Q: The target is a serine/threonine protein phosphatase from Pseudomonadaceae.

Target sequence: MQLLWRSCQGSERTSNNDAVAIARQGEWLLCHLVDAAARSDQSKIFAGHWASHIIGSLLQHPVNADQQAVLSIFAQEQRVLRQHFLGEIASYCLLRLNMRTRVAQVFHLGDCRVGLHQAEAIEWQTTPHTLDQQVQEGSRHVLTRSLSARRFVAPDIVEFEVPASRALLMATDGYWAESLKEGQTFTQTRDDASCLTLTTGEWAFTCQSDEDNAFVITK

Starting binder: QEYFIPIDLMDGPKEVYEYLKENKEISLKELEAMLDVVKEMEFDDPNDKKETIEILKKFIEERK

Folding the sequences together gives this model.
Amino acid sequence: MQLLWRSCQGSERTSNNDAVAIARQGEWLLCHLVDAAARSDQSKIFAGHWASHIIGSLLQHPVNADQQAVLSIFAQEQRVLRQHFLGEIASYCLLRLNMRTRVAQVFHLGDCRVGLHQAEAIEWQTTPHTLDQQVQEGSRHVLTRSLSARRFVAPDIVEFEVPASRALLMATDGYWAESLKEGQTFTQTRDDASCLTLTTGEWAFTCQSDEDNAFVITK
Amino acid sequence: QEYFIPIDLMDGPKEVYEYLKENKEISLKELEAMLDVVKEMEFDDPNDKKETIEILKKFIEERK
Repeated sequence: MQLLWRSCQGSERTSNNDAVAIARQGEWLLCHLVDAAARSDQSKIFAGHWASHIIGSLLQHPVNADQQAVLSIFAQEQRVLRQHFLGEIASYCLLRLNMRTRVAQVFHLGDCRVGLHQAEAIEWQTTPHTLDQQVQEGSRHVLTRSLSARRFVAPDIVEFEVPASRALLMATDGYWAESLKEGQTFTQTRDDASCLTLTTGEWAFTCQSDEDNAFVITK
Repeated sequence: QEYFIPIDLMDGPKEVYEYLKENKEISLKELEAMLDVVKEMEFDDPNDKKETIEILKKFIEERK
């Protein structure tokens, strides 16, 4: 599996608050994308914390942990956010990919997206938790579900097959909305823009980011 | 990015009530979406959850 991380601070932001954490465990690939709202000087640290701590906790469990065990890890890690991150908000997607069966499982909350890419087409597998998806005339800029420290909301879960001929894309809204949909140049988006691309091939990780926001974690 | 579920940022039902009282432009459909999310939230105090749900239901009825 070849991984390409691309991340760029938005032109209207004072820091890049996107983060990704990546780990391998047996035949499983774990990728956790986080988009933290620009709420404080701690929002970048919060993004990295949520990205890496979920992956770190998953690595302490069997590779075949079921969905309920993964949800319990999310709930447990959310409870500790109150110590340092009480006012912080984020969107996230956790990918669990079995590289042998090529079955992907995605846990997601907020407006990050996961899709299958071939040529110039993207088949999105997740629906963002935004007001435009729930209410006519709603704004895509308004989150209807998100990670917060005060109250746990369980992520939505989707499962799908990843054909060897197709790339898997994990993207923050600066990438999937501003760059892809609205046609902004990737390095000139208003919001932080990030994507992780997974393609079939020998193991490689390529990082193209203006921030130290990619956490490759080993057990 | 904006958040229409300000409960993520509020300590309890009193703040939720004052917010909804002050923000009368929130539509019926938005209130119903907010209620659906609150029902799935885990609160530290189950009485706070129950009261928050009751507050949302009252504002929903007022909009009908």

A: All the structures and outcomes discussed here are computed predictions, not laboratory measurements.

Q: What happens with tryptophan in place of the binder's Leu9?

A: Predicted affinity falls sharply. In the starting design, this loop leucine rests against the target's Arg39 and Ile89, but the mutant cannot be placed reliably on the target. The indole ring may be too bulky for the spot. The starting design remains the incumbent, the best so far.

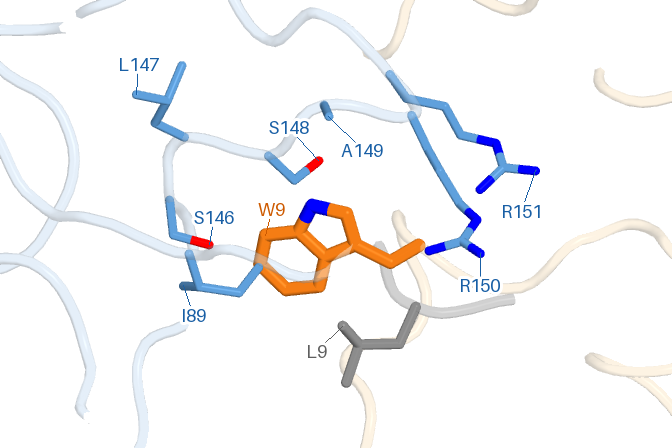
Tryptophan (orange) in place of Leu9 (gray), overlaid on the incumbent's pose, with target residues including Ile89, Arg150 and Arg151 in blue. Dashes in these pictures mark polar contacts in a single prediction; the text goes by what most predictions agree on, which may be fewer bonds.

Q: And lysine in place of Asp44?

A: That brings a large fall in predicted affinity. Asp44, in the loop after the binder's second helix, forms a salt bridge with the target's Arg82. The mutant has no dependable bound arrangement, plausibly because reversing the charge turns attraction into repulsion.

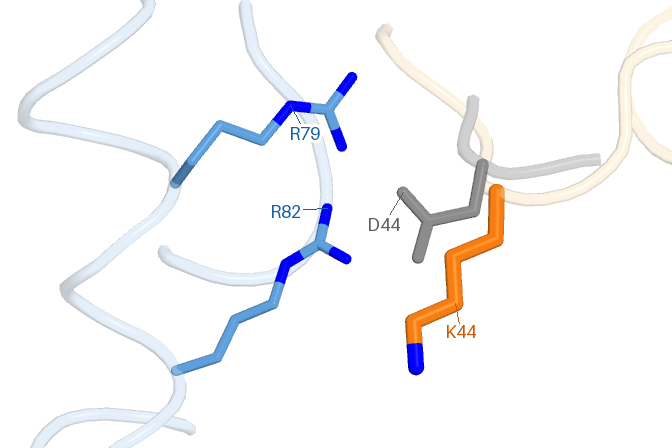
Lysine in place of Asp44, overlaid on the incumbent's pose beside the target's Arg79 and Arg82.

Q: How does glutamate in place of Leu9 fare?

A: Predicted affinity falls steeply, and it is unclear where the mutant would sit. Glutamate could in principle pair with the target's Arg39, but leucine also touches the target's Ile89, whose hydrocarbon side chain is probably a poor neighbour for a carboxylate.

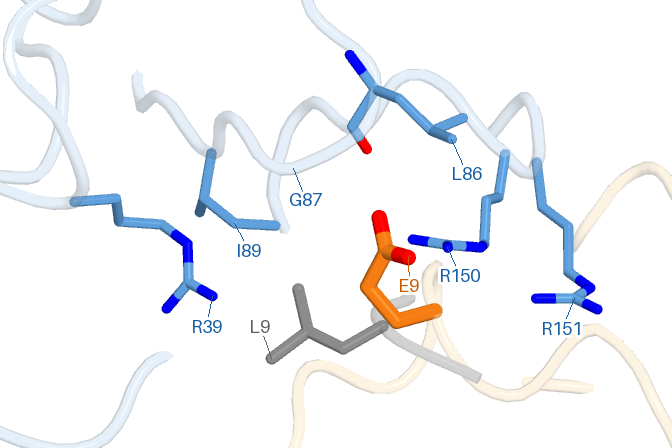
Glutamate in place of Leu9, superimposed on the incumbent's pose near the target's Arg39, Gly87 and Ile89.

Q: What about valine in place of Ile7?

A: Predicted affinity falls a long way. This loop residue makes a backbone hydrogen bond to the target's Arg151, which valine could also make, yet no convincing complex emerges. The contacts do not explain why losing one carbon costs so much.

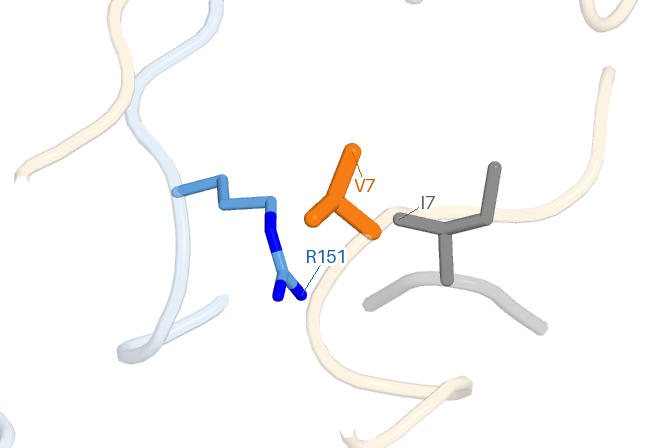
Valine in place of Ile7, laid over the incumbent's pose next to the target's Arg151.

Q: What does glutamate in place of Asp8 do?

A: It causes a steep fall in predicted affinity. From its loop, Asp8 hydrogen-bonds to the target's Ser146 and nestles against Ile89 and Ser148, whereas the mutant's placement is uncertain. The charge is the same, so the longer side chain probably fails to fit.

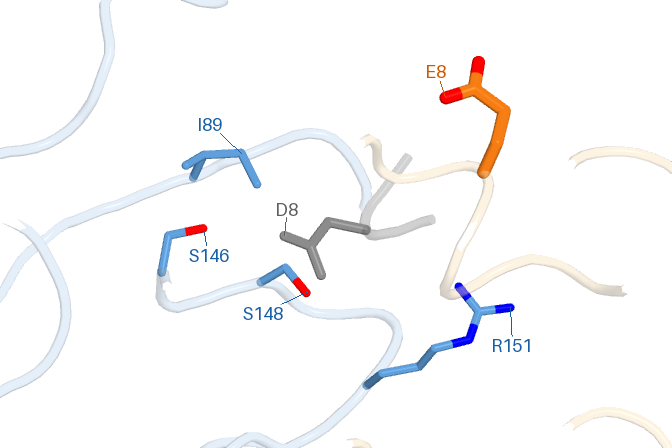
Glutamate in place of Asp8, overlaid on the incumbent's pose among the target's Ile89, Ser146, Ser148 and Arg151.

Q: And leucine in place of Ile5?

A: Predicted affinity rises, and this mutant becomes the incumbent. Both side chains meet the target's Thr144, so leucine's different branching may let the loop settle differently. Elsewhere, the binder's Leu9 now reaches the target's Gly87, its Lys29 touches the target's Gln136, and its Glu30 forms a salt bridge with the target's Arg140. The binder's Gln1 gives up hydrogen bonds to the target's Asp111 and Arg140, along with its contact with Leu143.

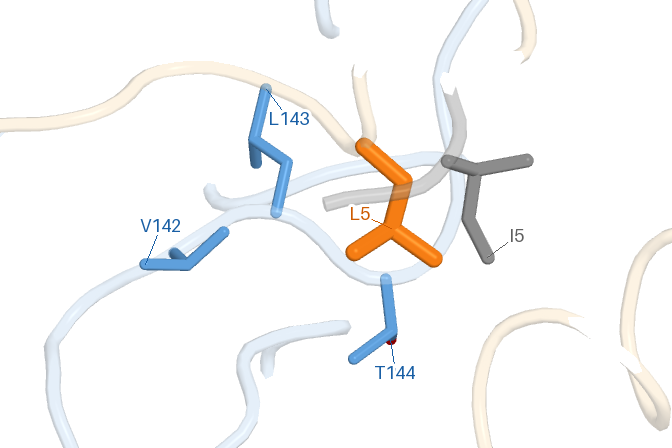
Leucine in place of Ile5, with the target's Val142, Leu143 and Thr144.

Q: With Leu5 carried forward, what comes of tryptophan in place of Glu40?

A: Predicted affinity falls heavily. Glu40, on the second helix, has a salt bridge with the target's Arg145, while tryptophan only leans against that arginine. Other contacts shift too: the binder's Tyr3 gains a backbone hydrogen bond with the target's His141, but its Glu30 parts from the target's Arg140. The lost charge pairing likely outweighs the gains.

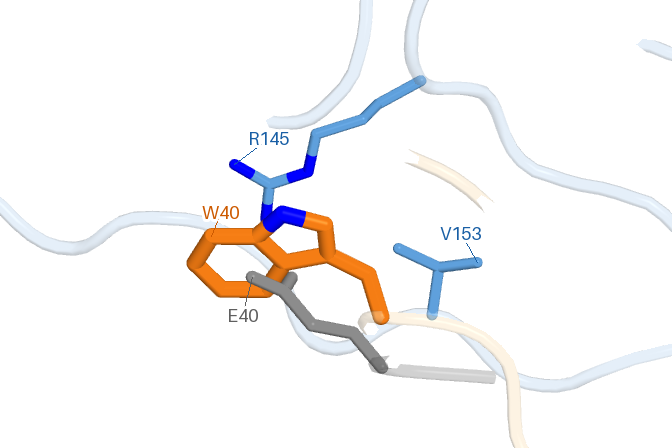
Tryptophan in place of Glu40, with the target's Arg145 and Val153.

Q: How about lysine in place of Glu42?

A: There is a large fall in predicted affinity, with no trustworthy binding geometry. In the incumbent, this loop glutamate lies against the target's Phe152, hydrogen-bonds to it backbone to backbone, and forms a salt bridge with the target's Arg79. A positive charge near that arginine may be repelled.

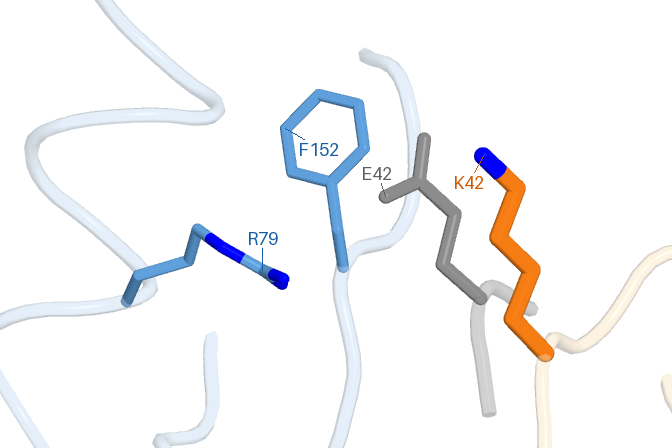
Lysine in place of Glu42, with the target's Arg79 and Phe152.

Q: What follows from aspartate in place of Met10?

A: Predicted affinity falls sharply, and the mutant finds no clear position on the target. Met10 hydrogen-bonds to the target's Arg151 through the loop's backbone, so its contacts leave the side chain's importance unexplained.

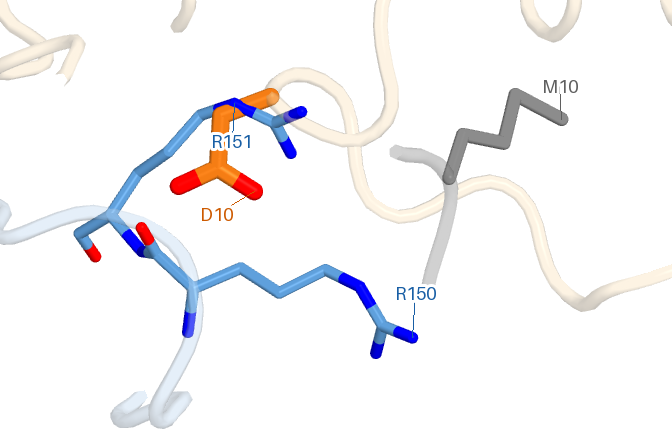
Aspartate in place of Met10, superimposed on the incumbent's pose by the target's Arg150 and Arg151.

Q: And tryptophan in place of Asp8?

A: Predicted affinity falls far below the incumbent's, and the bound structure is uncertain. Tryptophan removes the carboxylate that hydrogen-bonds to the target's Ser146 and probably crowds Ile89 and Ser148. Together with the glutamate result, this suggests room for only a short side chain.

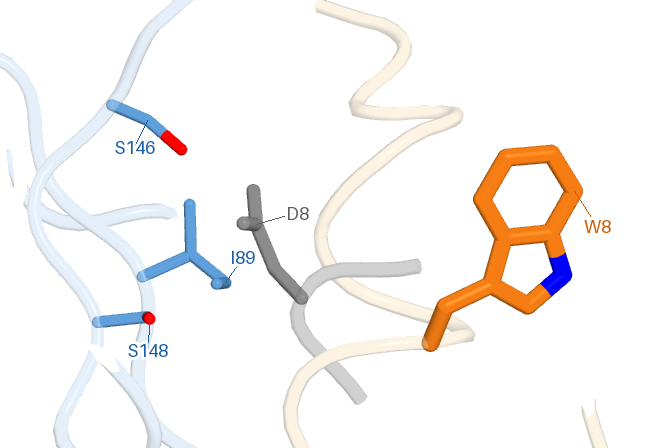
Tryptophan in place of Asp8, laid over the incumbent's pose with the target's Ile89, Ser146 and Ser148.

Q: What about lysine in place of Glu2?

A: This swap gives a rise in predicted affinity and joins Leu5 in the incumbent. Glu2, in the binder's opening loop, pairs with the target's Arg140 and touches Val142. Lysine instead lies along the target's Leu143 and forms salt bridges with Asp111 and Asp173, an acidic patch that seems well suited to its long, positively charged side chain. The binder's Tyr3 also gains a backbone hydrogen bond with the target's His141, though its Lys29 and Glu30 lose contacts.

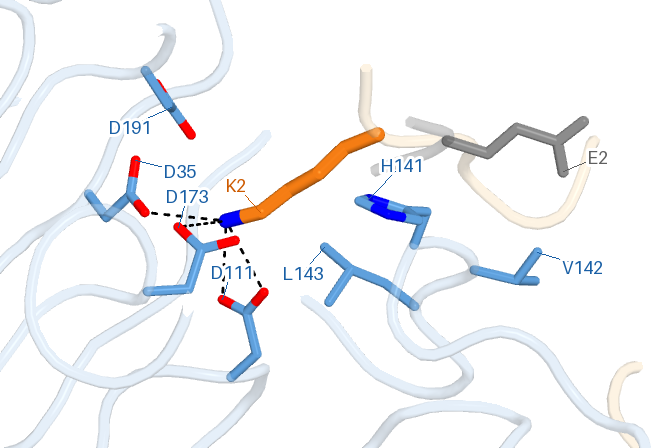
Lysine in place of Glu2, with target residues including Asp35, Asp111, Leu143 and Asp173.

Q: From there, how does leucine in place of Asp44 do?

A: Predicted affinity falls. In this incumbent, Asp44 forms salt bridges with the target's Arg79 and Arg82. Leucine still touches Arg82 but cannot pair with either. As with lysine here, the likely cost is the missing negative charge.

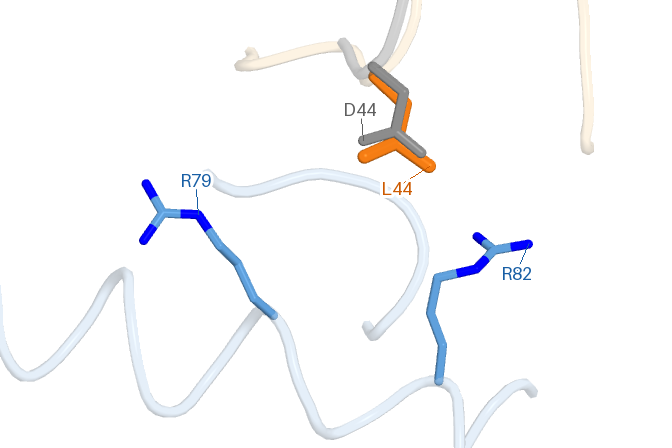
Leucine in place of Asp44, with the target's Arg79 and Arg82.

Q: What does tryptophan in place of Leu9 do in this incumbent?

A: Predicted affinity again falls sharply. This time the mutant does settle on the target, keeping leucine's contacts with Arg39 and Ile89 and adding a backbone hydrogen bond to the target's Arg150. The binder's Glu30 also regains its salt bridge with the target's Arg140. These contacts do not account for the fall, though an awkward fit of the large ring remains possible.

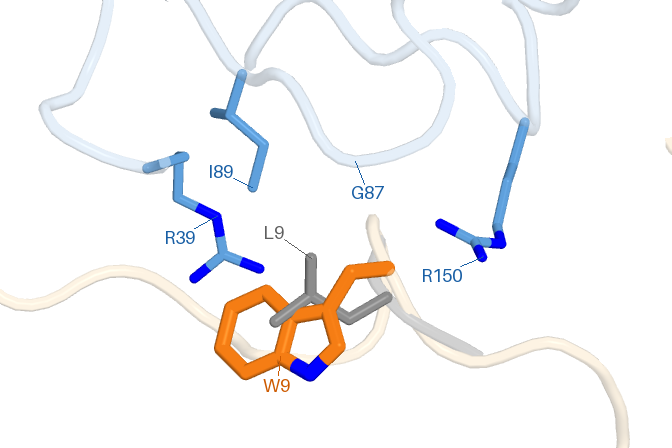
Tryptophan in place of Leu9, with the target's Arg39, Gly87, Ile89 and Arg150.

Q: What about aspartate in place of Leu5, together with glutamate in place of Asp11?

A: The pair brings a steep fall in predicted affinity and leaves no reliable complex. In the incumbent's loop, Leu5 rests on the target's Thr144, while Asp11 has a salt bridge with the target's Arg150 and a backbone hydrogen bond to Arg151. Putting a charge at a hydrophobic contact could hurt, as could lengthening the acid, and the effects cannot be separated.

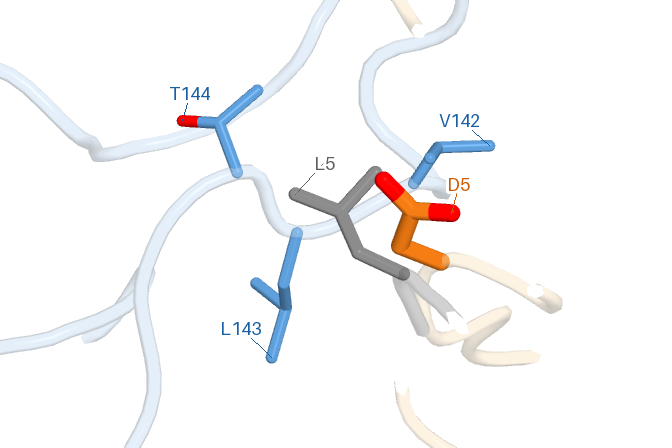
Aspartate in place of Leu5, with the target's Val142, Leu143 and Thr144.

Q: And tryptophan in place of Glu40, now that Lys2 is present?

A: Once more, predicted affinity falls heavily. The salt bridge with the target's Arg145 gives way to simple contact, and the binder's Val37 and Met41 come away from the target's Val153, with Val37 meeting Thr144 instead. The same outcome in both settings suggests that Arg145 needs an acidic partner.

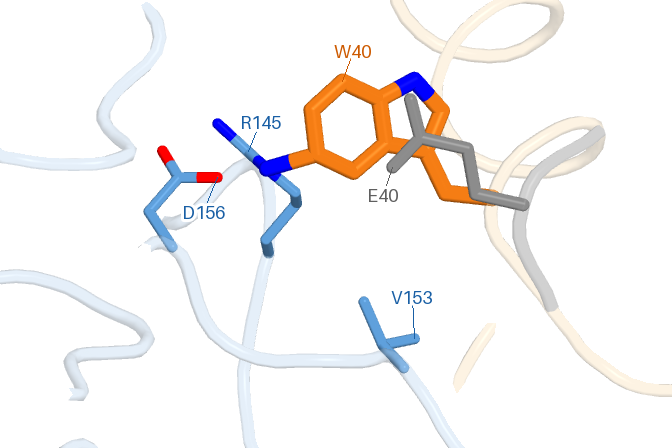
Tryptophan in place of Glu40, with the target's Arg145, Val153 and Asp156.

Q: What happens with alanine in place of Glu42 and tryptophan in place of Phe43?

A: Predicted affinity rises, and both loop swaps enter the incumbent. Alanine no longer lies against the target's Phe152 as glutamate does, but it keeps the hydrogen bond between their backbones. Tryptophan, like phenylalanine, rests against the target's Arg151, and its larger, electron-rich ring may suit that positive side chain better. Neither swap appears alone, so neither can take the credit.

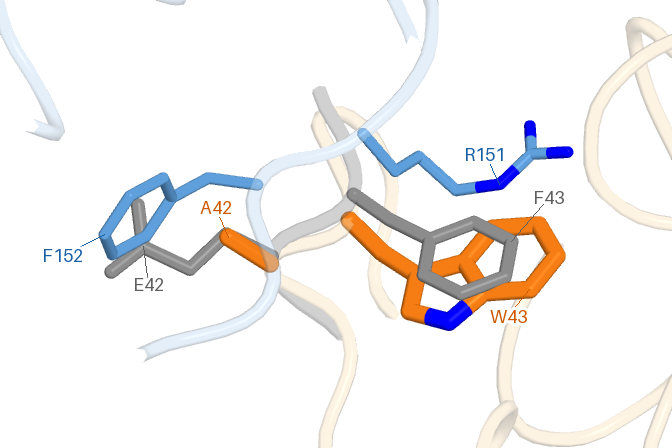
Alanine in place of Glu42 and tryptophan in place of Phe43, with the target's Arg151 and Phe152.

Q: How about lysine in place of Tyr3, with leucine in place of Ala33?

A: Predicted affinity falls by a wide margin. In the opening loop, lysine keeps tyrosine's backbone hydrogen bonds with the target's His141 and Leu143, and its contact with Val142, but no longer nestles against His141. On the second helix, leucine touches the target's Val135, whereas alanine touches Thr144. The binder's Val37 also leaves the target's Val153. The missing ring, the added bulk or both may be responsible.

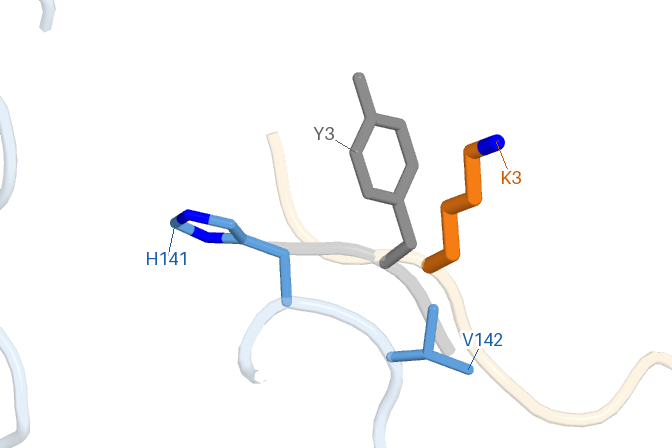
Lysine in place of Tyr3, with the target's His141 and Val142.

Q: And tyrosine in place of Met10?

A: Predicted affinity falls steeply, with no credible placement for the mutant. Met10's backbone hydrogen bond to the target's Arg151 does not explain this. Since aspartate also does badly, methionine may help shape the loop.

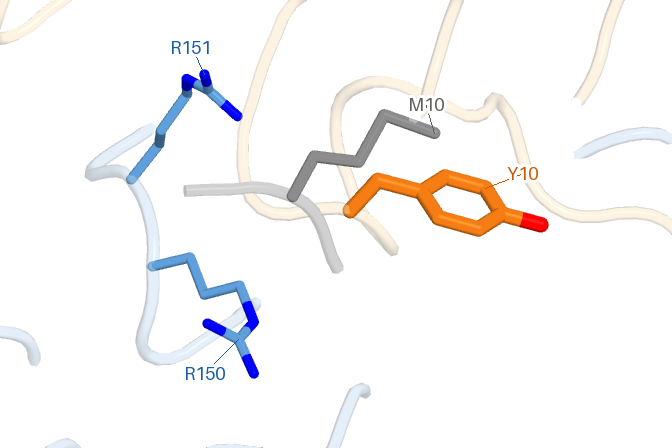
Tyrosine in place of Met10, with the target's Arg150 and Arg151.

Q: Which design ranks highest overall?

A: The incumbent with lysine in place of Glu2, leucine in place of Ile5, alanine in place of Glu42 and tryptophan in place of Phe43. Its predicted affinity is far above the starting design's, and its interface is modelled with confidence.

Its sequence: QKYFLPIDLMDGPKEVYEYLKENKEISLKELEAMLDVVKEMAWDDPNDKKETIEILKKFIEERK

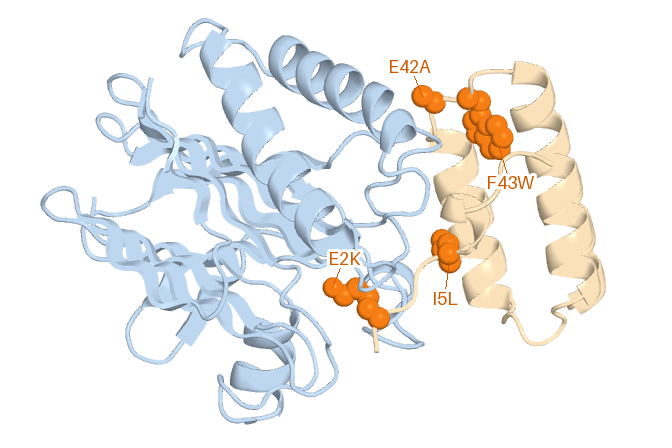
The whole final complex, with the target in pale blue, the binder in pale orange and the side chains that differ from the start as orange spheres.

Q: What does this target want from a binder?

A: In the binder's opening loop, the predictions favor lysine at position 2, which in the final design pairs with the target's Asp35, Asp111 and Asp173. They also favor leucine at 5 against the target's Thr144, a short aspartate at 8 for Ser146, and leucine at 9 beside Arg39 and Ile89. The binder's Tyr3, Ile7 and Met10 supply backbone hydrogen bonds and appear best left alone.

Toward the target's arginines, the favored design offers acids: Asp11 for Arg150, Glu40 for Arg145 and Asp44 for Arg82. Alanine at 42 and tryptophan at 43 are favored as a pair, holding the backbone of the target's Phe152 and setting an aromatic ring against Arg151.

The predictions argue against positive charge at binder positions 42 and 44, losing the acid at 40 or 44, longer side chains at 8, and acids or large rings at 9 and 10. Even conservative swaps at 7 and 8 carry a large predicted cost.